Q: The target is a GPW/gp25 family protein from uncultured Rikenella sp., and the binder is an antibody Fv.

Target sequence: MSSKTITQIVRLGRKTLEESIRDNIRTILLTSRGEVPFRPRFGLGAERLLGGGMQSLDIAYEVADQLSRYEKRIKVRQVVTTEPEPGRREVAIHYEILSTTELQTLTISNQ

Starting design: VH: EVQLQQSGPELVKPGASVKISCKASGYDFTDFHMNWMKQSPEKSLEWIGEINPGTGSTTDNQKFKAKATLTVDKSSSTAYMQLKSLTSEDSAVYYCARYFFRYWGQGTSVTVSS VL: DIVLTQSPASLAVSLGQRATISCRASESVDYENGSFMQWYQQKPGQPPKVLIYATSKLASGVPARFSGSGSGTDFSLNIHPVEEDDIAMYFCQQFIKTLITFGGGTKLEIK

In silico complex, binder last:
Amino acid sequence: MSSKTITQIVRLGRKTLEESIRDNIRTILLTSRGEVPFRPRFGLGAERLLGGGMQSLDIAYEVADQLSRYEKRIKVRQVVTTEPEPGRREVAIHYEILSTTELQTLTISNQ
Amino acid sequence: EVQLQQSGPELVKPGASVKISCKASGYDFTDFHMNWMKQSPEKSLEWIGEINPGTGSTTDNQKFKAKATLTVDKSSSTAYMQLKSLTSEDSAVYYCARYFFRYWGQGTSVTVSS
Amino acid sequence: DIVLTQSPASLAVSLGQRATISCRASESVDYENGSFMQWYQQKPGQPPKVLIYATSKLASGVPARFSGSGSGTDFSLNIHPVEEDDIAMYFCQQFIKTLITFGGGTKLEIK
């Protein structure tokens, strides 16, 4: 009998509100359209989000649209796209958690 | 495409009330907060408040809390602002704007004449 | 409340020259690596239109002769070269706090 089966830890904790929101934002923005049954407009996908073919404001509006539709616990305050190094693209999402009024930032990058 | 169509100009007497409408089309009305602004004759802009059309919950500029009441009718995709106890200082152009402020209504002129 | 002070209140500039509009905030509008500052153009009889978001990012369709800069409490909008189509009111806006405030506006005229 292997003692290793006893050491496997089952995580029973709950995500904090902040962790749940961040996880959902990542899911919304990184899921390709058509991946979620019954929600054909859900998602952007990593290539569209980070691929760099669109103007920064167009991406910012698309992020805001997705989050306004699918993450109702927040108010998106600003979306900023940058390329801090050649080939490294980042999208910073600044949002307010409606229940606490706290500002948070989530940054998604291709690297 | 996204449009915000406001109700027409109002000429009213002091002490009266007026209700300005802002009908939204081209998107799901409950997806975005609706904001209201006052632009006085001096051309300054003041934020009055915003309303979450999904819940009816508002966040108000305290300066306007006794003056303006924000409501929505989800079935008609229309936001409303009621201004009460009008004085000449309330004479202005009033705008609705969808949050991120990319889309604005055309404005509603309110003139309070003695 | 964050008070935004624009200067000048009005500005007359010859075609082809540079116009510079200042916006000073009563306290910092920075959040992490960005600033919650936008600039608007309002032509007569029209609602305001976003020119610049995130201090320096041009909105879609805005000509490159517009530029924005600044951080903390001091921001500016620059127009060079000024064209006749630029006759308008210009406003700065902050939204780092729940209470959104605007600058008092700057009227640009051609002399």

How does this design sit on the target?

A: All structures and binding outcomes here come from computation rather than experiment. Residues are numbered sequentially along each chain, not by an antibody scheme.

The heavy chain meets a target helix and the neighbouring strand. Heavy-chain Asp31 forms salt bridges with target Arg69 and Lys72, heavy-chain Arg98 with target Asp65, and heavy-chain Glu50 with target Lys75. Heavy-chain Tyr99 and Phe100 lie along the strand from target Lys75 to Gln78. The light chain shares that strand and also reaches target Leu57, His94, Leu103 and Thr105.

Q: What does light-chain p.Ala54Leu, in CDR-L2, do?

A: It gives a far poorer predicted binder than the start, which remains the running best. Ala54 only grazes target Gln78 and Val80. With leucine, the complex cannot be placed reliably, so there are no new contacts to read. The larger side chain may lack room against the strand.

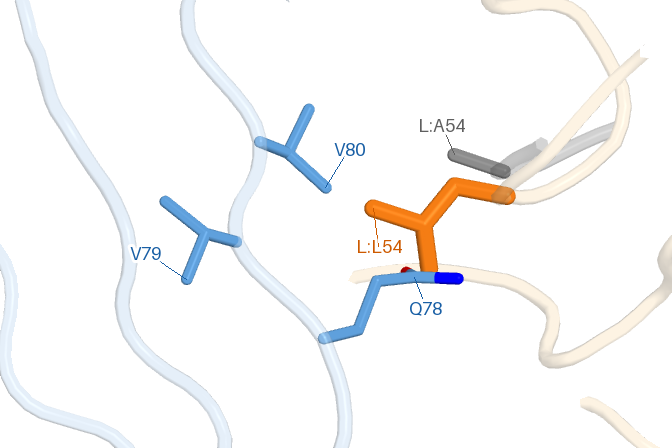
Light-chain p.Ala54Leu is overlaid on the earlier pose, with the old side chain gray, the new one orange, and target Gln78, Val79 and Val80 blue. Here and below, any dashes link polar atoms that lie close in one sampled model; the description keeps to bonds found in a majority of the models.

Q: And heavy-chain p.Glu50Ile, in CDR-H2?

A: This swap is far inferior to the start by the score and is dropped. Glu50 pairs with the positive charge of target Lys75, which isoleucine cannot do. Losing that salt bridge is a likely cause, though the variant yields no dependable pose to inspect.

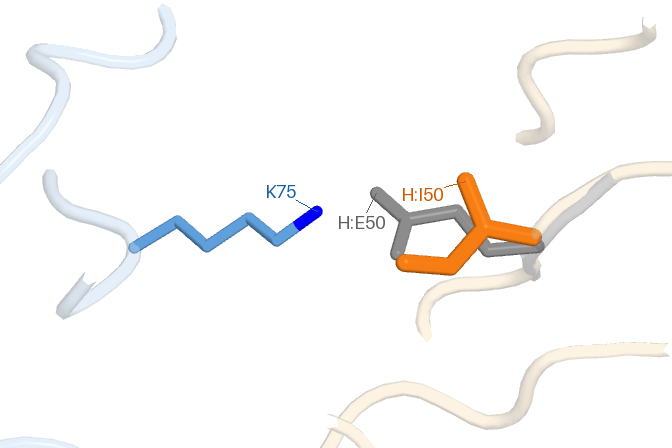
Heavy-chain p.Glu50Ile is overlaid on the earlier pose beside target Lys75.

Q: How does light-chain p.Tyr31Phe, in CDR-L1, fare?

A: It is a better predicted binder and becomes the running best. Tyr31 rests against target His94 and Leu103 and hydrogen-bonds to the backbone of Leu103 and Gln104. Phenylalanine, lacking the hydroxyl, keeps only the hydrophobic contact with Leu103. Elsewhere, light-chain Tyr53 gains contact with target Ser56. The hydrogen bonds appear dispensable, but the contacts do not clearly explain the gain.

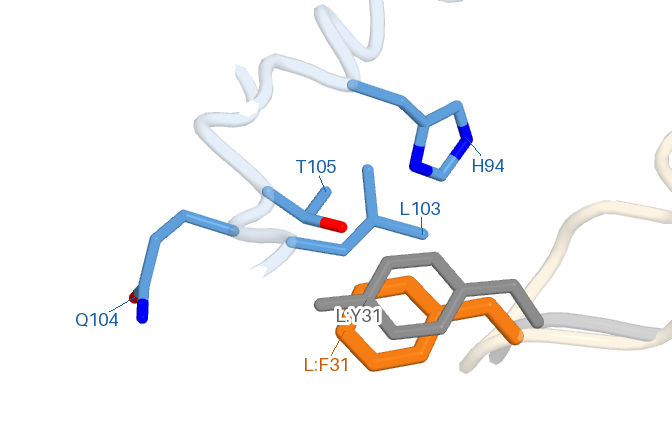
Light-chain p.Tyr31Phe is shown with target His94, Leu103, Gln104 and Thr105.

Q: What happens with heavy-chain p.Tyr99Gly, in CDR-H3?

A: The result is far inferior by the score, so the running best stands. Tyr99 lies against target Lys75, whereas glycine makes no lasting contact, although light-chain Ala54 now meets target Val80. An aromatic ring can cover the hydrocarbon stem of a lysine. Glycine removes that cover and may also loosen the loop.

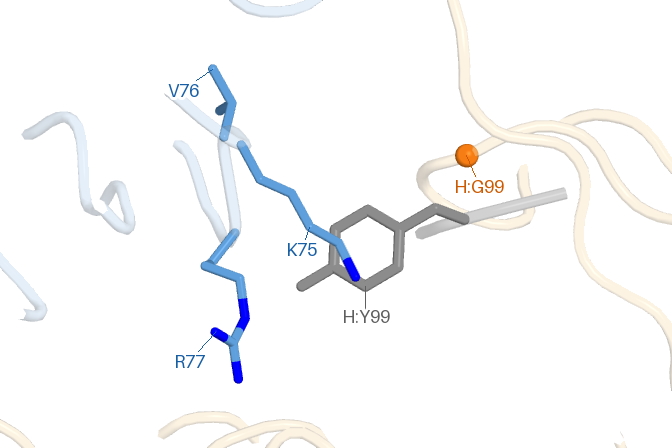
Heavy-chain p.Tyr99Gly is shown with target Lys75, Val76 and Arg77.

Q: What about heavy-chain p.Tyr99Asn?

A: That makes a poorer predicted binder and is not kept. The short, polar asparagine only brushes target Lys75, probably offering too little surface to replace the ring. Light-chain Ala54 gains contact with target Val80, while light-chain Tyr53 loses its contact with target Ser56 and its hydrogen bond to the Leu57 backbone.

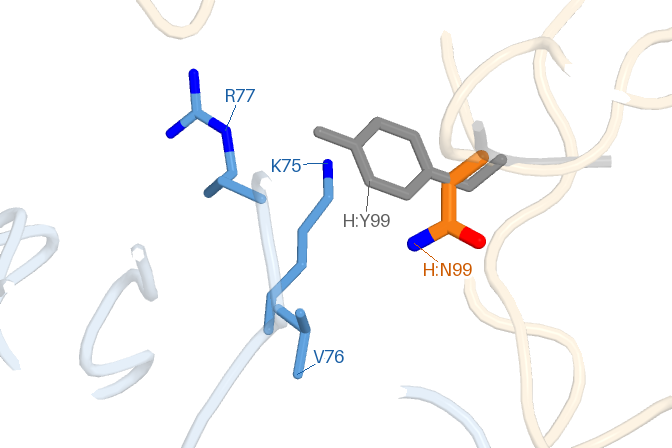
Heavy-chain p.Tyr99Asn appears beside target Lys75, Val76 and Arg77.

Q: And a negative charge there, with heavy-chain p.Tyr99Asp?

A: By the score it is inferior, and tyrosine stays. Aspartate could in principle pair with target Lys75, but it merely skims that residue and Val76. No salt bridge appears in place of the lost packing.

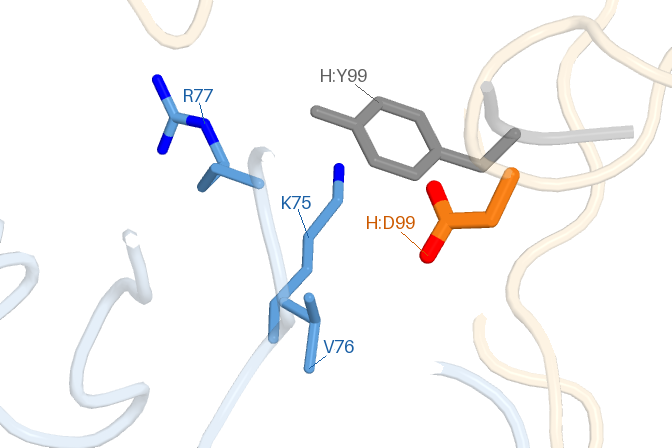
Heavy-chain p.Tyr99Asp is drawn with target Lys75, Val76 and Arg77.

Q: How does the longer acid, heavy-chain p.Tyr99Glu, compare?

A: It too is a poorer predicted binder than the running best and is set aside. Glutamate makes only glancing contact with target Ser68, Lys75 and Val76. Heavy-chain Phe100 loses contact with target Arg77, while light-chain Ala54 picks up target Val80. Together, these swaps suggest that the position needs the ring's packing surface more than polarity or charge.

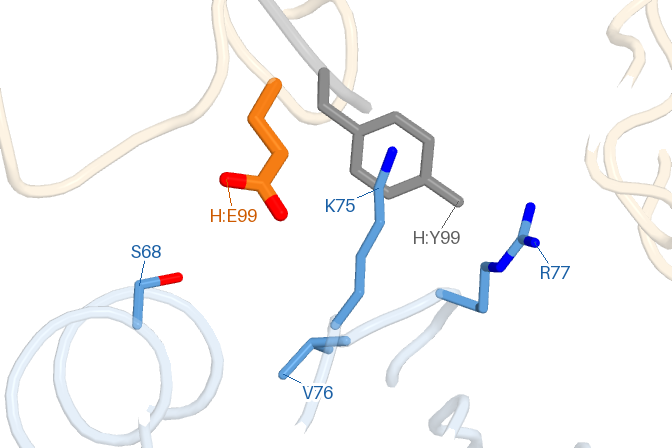
Heavy-chain p.Tyr99Glu is shown with target Ser68, Lys75, Val76 and Arg77.

Q: What comes of light-chain p.Ser60Asp, in CDR-L2?

A: This step is inferior by the score, so serine is retained. Ser60 hydrogen-bonds to target Gln55. Aspartate rests against Gln55 without that bond and brings its negative charge near target Asp58, where repulsion is plausible. Heavy-chain Phe100 also loses contact with target Tyr61, and light-chain Tyr53 loses its hydrogen bond to the target Leu57 backbone.

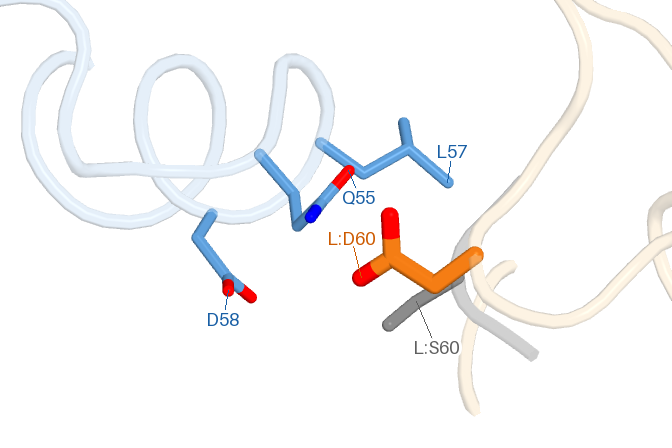
Light-chain p.Ser60Asp appears with target Gln55, Leu57 and Asp58.

Q: And light-chain p.Ile96Leu, in CDR-L3?

A: It is superior by the score and joins light-chain Phe31 in the running best. Both residues hydrogen-bond to target Arg77 through their own backbone, so the direct contact is unchanged. Farther away, light-chain Tyr53 trades its contact with target Ser56 and its bond to the Leu57 backbone for a hydrogen bond to the Val79 backbone. The different branching may adjust how the light chain sits, but the cause is uncertain.

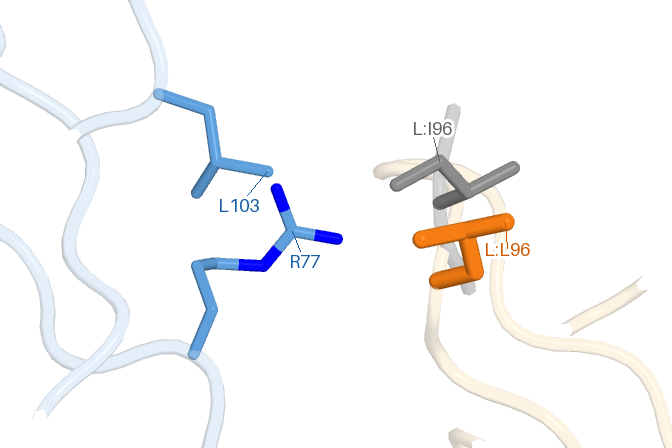
Light-chain p.Ile96Leu is drawn with target Arg77 and Leu103.

Q: What does heavy-chain p.Phe101Val, in CDR-H3, change?

A: It yields a poorer predicted binder and is discarded. Phe101 hardly reaches target Tyr61, and valine has no stable contact. Around it, however, the salt bridge from heavy-chain Arg98 to target Asp65 disappears, as do the contacts of heavy-chain Phe32 with target Arg69 and heavy-chain Phe100 with target Tyr61. Gains elsewhere, including a salt bridge from heavy-chain Asp31 to target Arg69, do not compensate. The ring may brace the loop and position its neighbours.

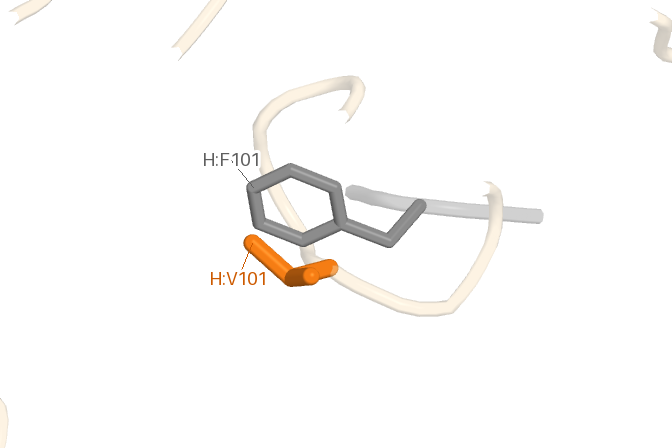
Heavy-chain p.Phe101Val is shown with no target residue near enough to draw.

Q: How about light-chain p.Tyr53Gly, in the framework?

A: This is a better predicted binder, and the swap is carried into the running best. Tyr53 sits against target Leu57, Ala60 and Val79 and bonds to the Val79 backbone, whereas glycine just grazes Leu57.

The heavy-chain contacts shift as well. Its His33 now meets target Lys75, and its Tyr99 leans on target Arg77, hydrogen-bonding to that residue's backbone instead of Val76's. Heavy-chain Phe32 and Phe100 lose contact with target Arg69 and Ala60, respectively. Removing the bulky ring may let the Fv settle differently along the strand, so even a residue with many contacts can be worth changing.

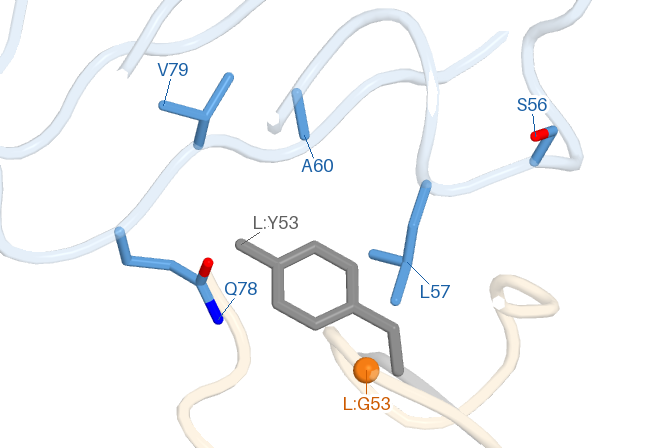
Light-chain p.Tyr53Gly appears with target Ser56, Leu57, Ala60, Gln78 and Val79.

Q: Back in CDR-L1, what does light-chain p.Phe31Pro do?

A: It is about level by the score, leaving the running best unchanged. Proline gives up the ring's contact with target Leu103 and holds none of its own. Hydrogen bonds from light-chain Glu32 to target Thr105 and from the light-chain Phe95 backbone to target Arg77 also go. Perhaps offsetting this, the light-chain Asn33 backbone bonds to target His94, and light-chain Lys57 meets target Ser56.

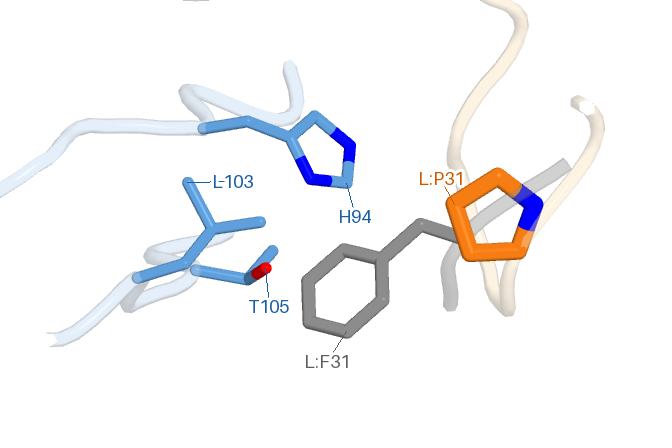
Light-chain p.Phe31Pro is shown with target His94, Leu103 and Thr105.

Q: And light-chain p.Ala59Ser, in CDR-L2?

A: Predicted binding is essentially unchanged, and alanine stays. Ala59 lightly touches target Leu57, while serine brushes both Leu57 and Tyr61. Its hydroxyl finds no hydrogen bond to the target, which fits a peripheral position.

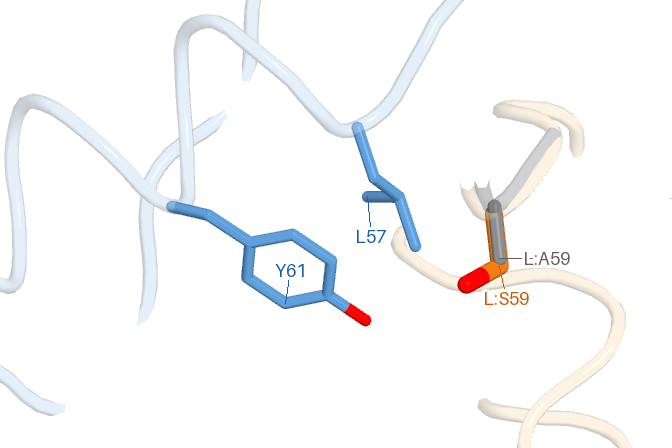
Light-chain p.Ala59Ser is drawn beside target Leu57 and Tyr61.

Q: How does light-chain p.Phe31Val fare?

A: It is a comparable predicted binder and does not displace the running best. Valine rests on target His94, where phenylalanine contacts Leu103. Heavy-chain Tyr99 leaves target Arg77 and bonds to the Val76 backbone again, and heavy-chain His33 leaves target Lys75. Meanwhile, the heavy-chain Asp31 backbone bonds to target Ser68, and heavy-chain Phe32 regains target Arg69. These exchanges seem to balance.

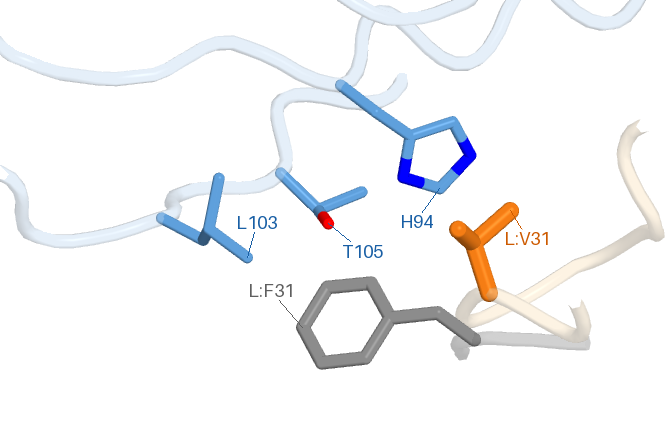
Light-chain p.Phe31Val appears with target His94, Leu103 and Thr105.

Q: What about restoring the original residue with light-chain p.Phe31Tyr?

A: By the score the two are about equal, so phenylalanine remains. Tyrosine keeps the contact with target Leu103, adding one with His94 and a hydrogen bond to the Leu103 backbone, without evident benefit. Phenylalanine's earlier advantage may therefore depend on the surrounding design.

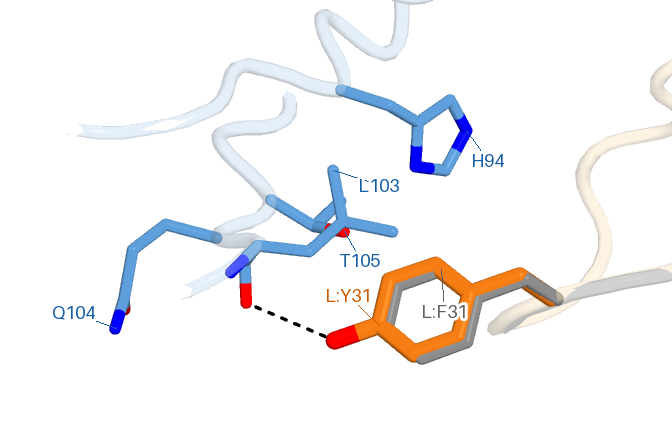
Light-chain p.Phe31Tyr is shown with target His94, Leu103, Gln104 and Thr105.

Q: Where does that leave the design?

A: The overall best carries light-chain p.Tyr31Phe, p.Tyr53Gly and p.Ile96Leu, with the heavy chain unchanged. It is a far better predicted binder than the start, and its interface is modelled with confidence.

Final design: VH: EVQLQQSGPELVKPGASVKISCKASGYDFTDFHMNWMKQSPEKSLEWIGEINPGTGSTTDNQKFKAKATLTVDKSSSTAYMQLKSLTSEDSAVYYCARYFFRYWGQGTSVTVSS VL: DIVLTQSPASLAVSLGQRATISCRASESVDFENGSFMQWYQQKPGQPPKVLIGATSKLASGVPARFSGSGSGTDFSLNIHPVEEDDIAMYFCQQFLKTLITFGGGTKLEIK

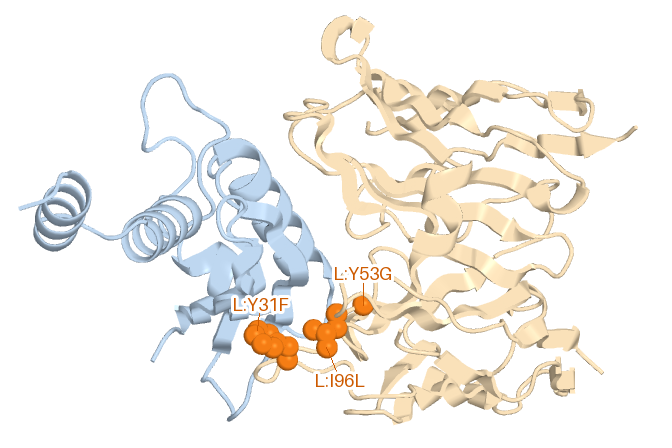
The whole final complex shows the target in pale blue and the binder in pale orange, with side chains that differ from the start as orange spheres.

Q: What does this target want from a binder?

A: The predictions favor close coverage of the target strand from Lys75 to Gln78, flanked by matched charges. On the heavy chain, that means acidic Glu50 and aromatic Tyr99 facing target Lys75, with bulky Phe101 probably supporting the loop. Heavy-chain Phe100 and light-chain Phe36 also cover the strand, and heavy-chain Asp31 and Arg98 pair with charges on the helix, though no swap tests these four.

On the light chain, the predictions favor small residues, Gly53 and Ala54, along with hydrogen-bonding Ser60 and with Leu96, whose backbone holds target Arg77. Light-chain position 31 tolerates phenylalanine, tyrosine, valine or proline in the final setting, and position 59 accepts alanine or serine.

They argue against removing the acid beside target Lys75, replacing the rings at heavy-chain 99 or 101 with smaller side chains, adding bulk at light-chain 54, or placing a negative charge near target Asp58.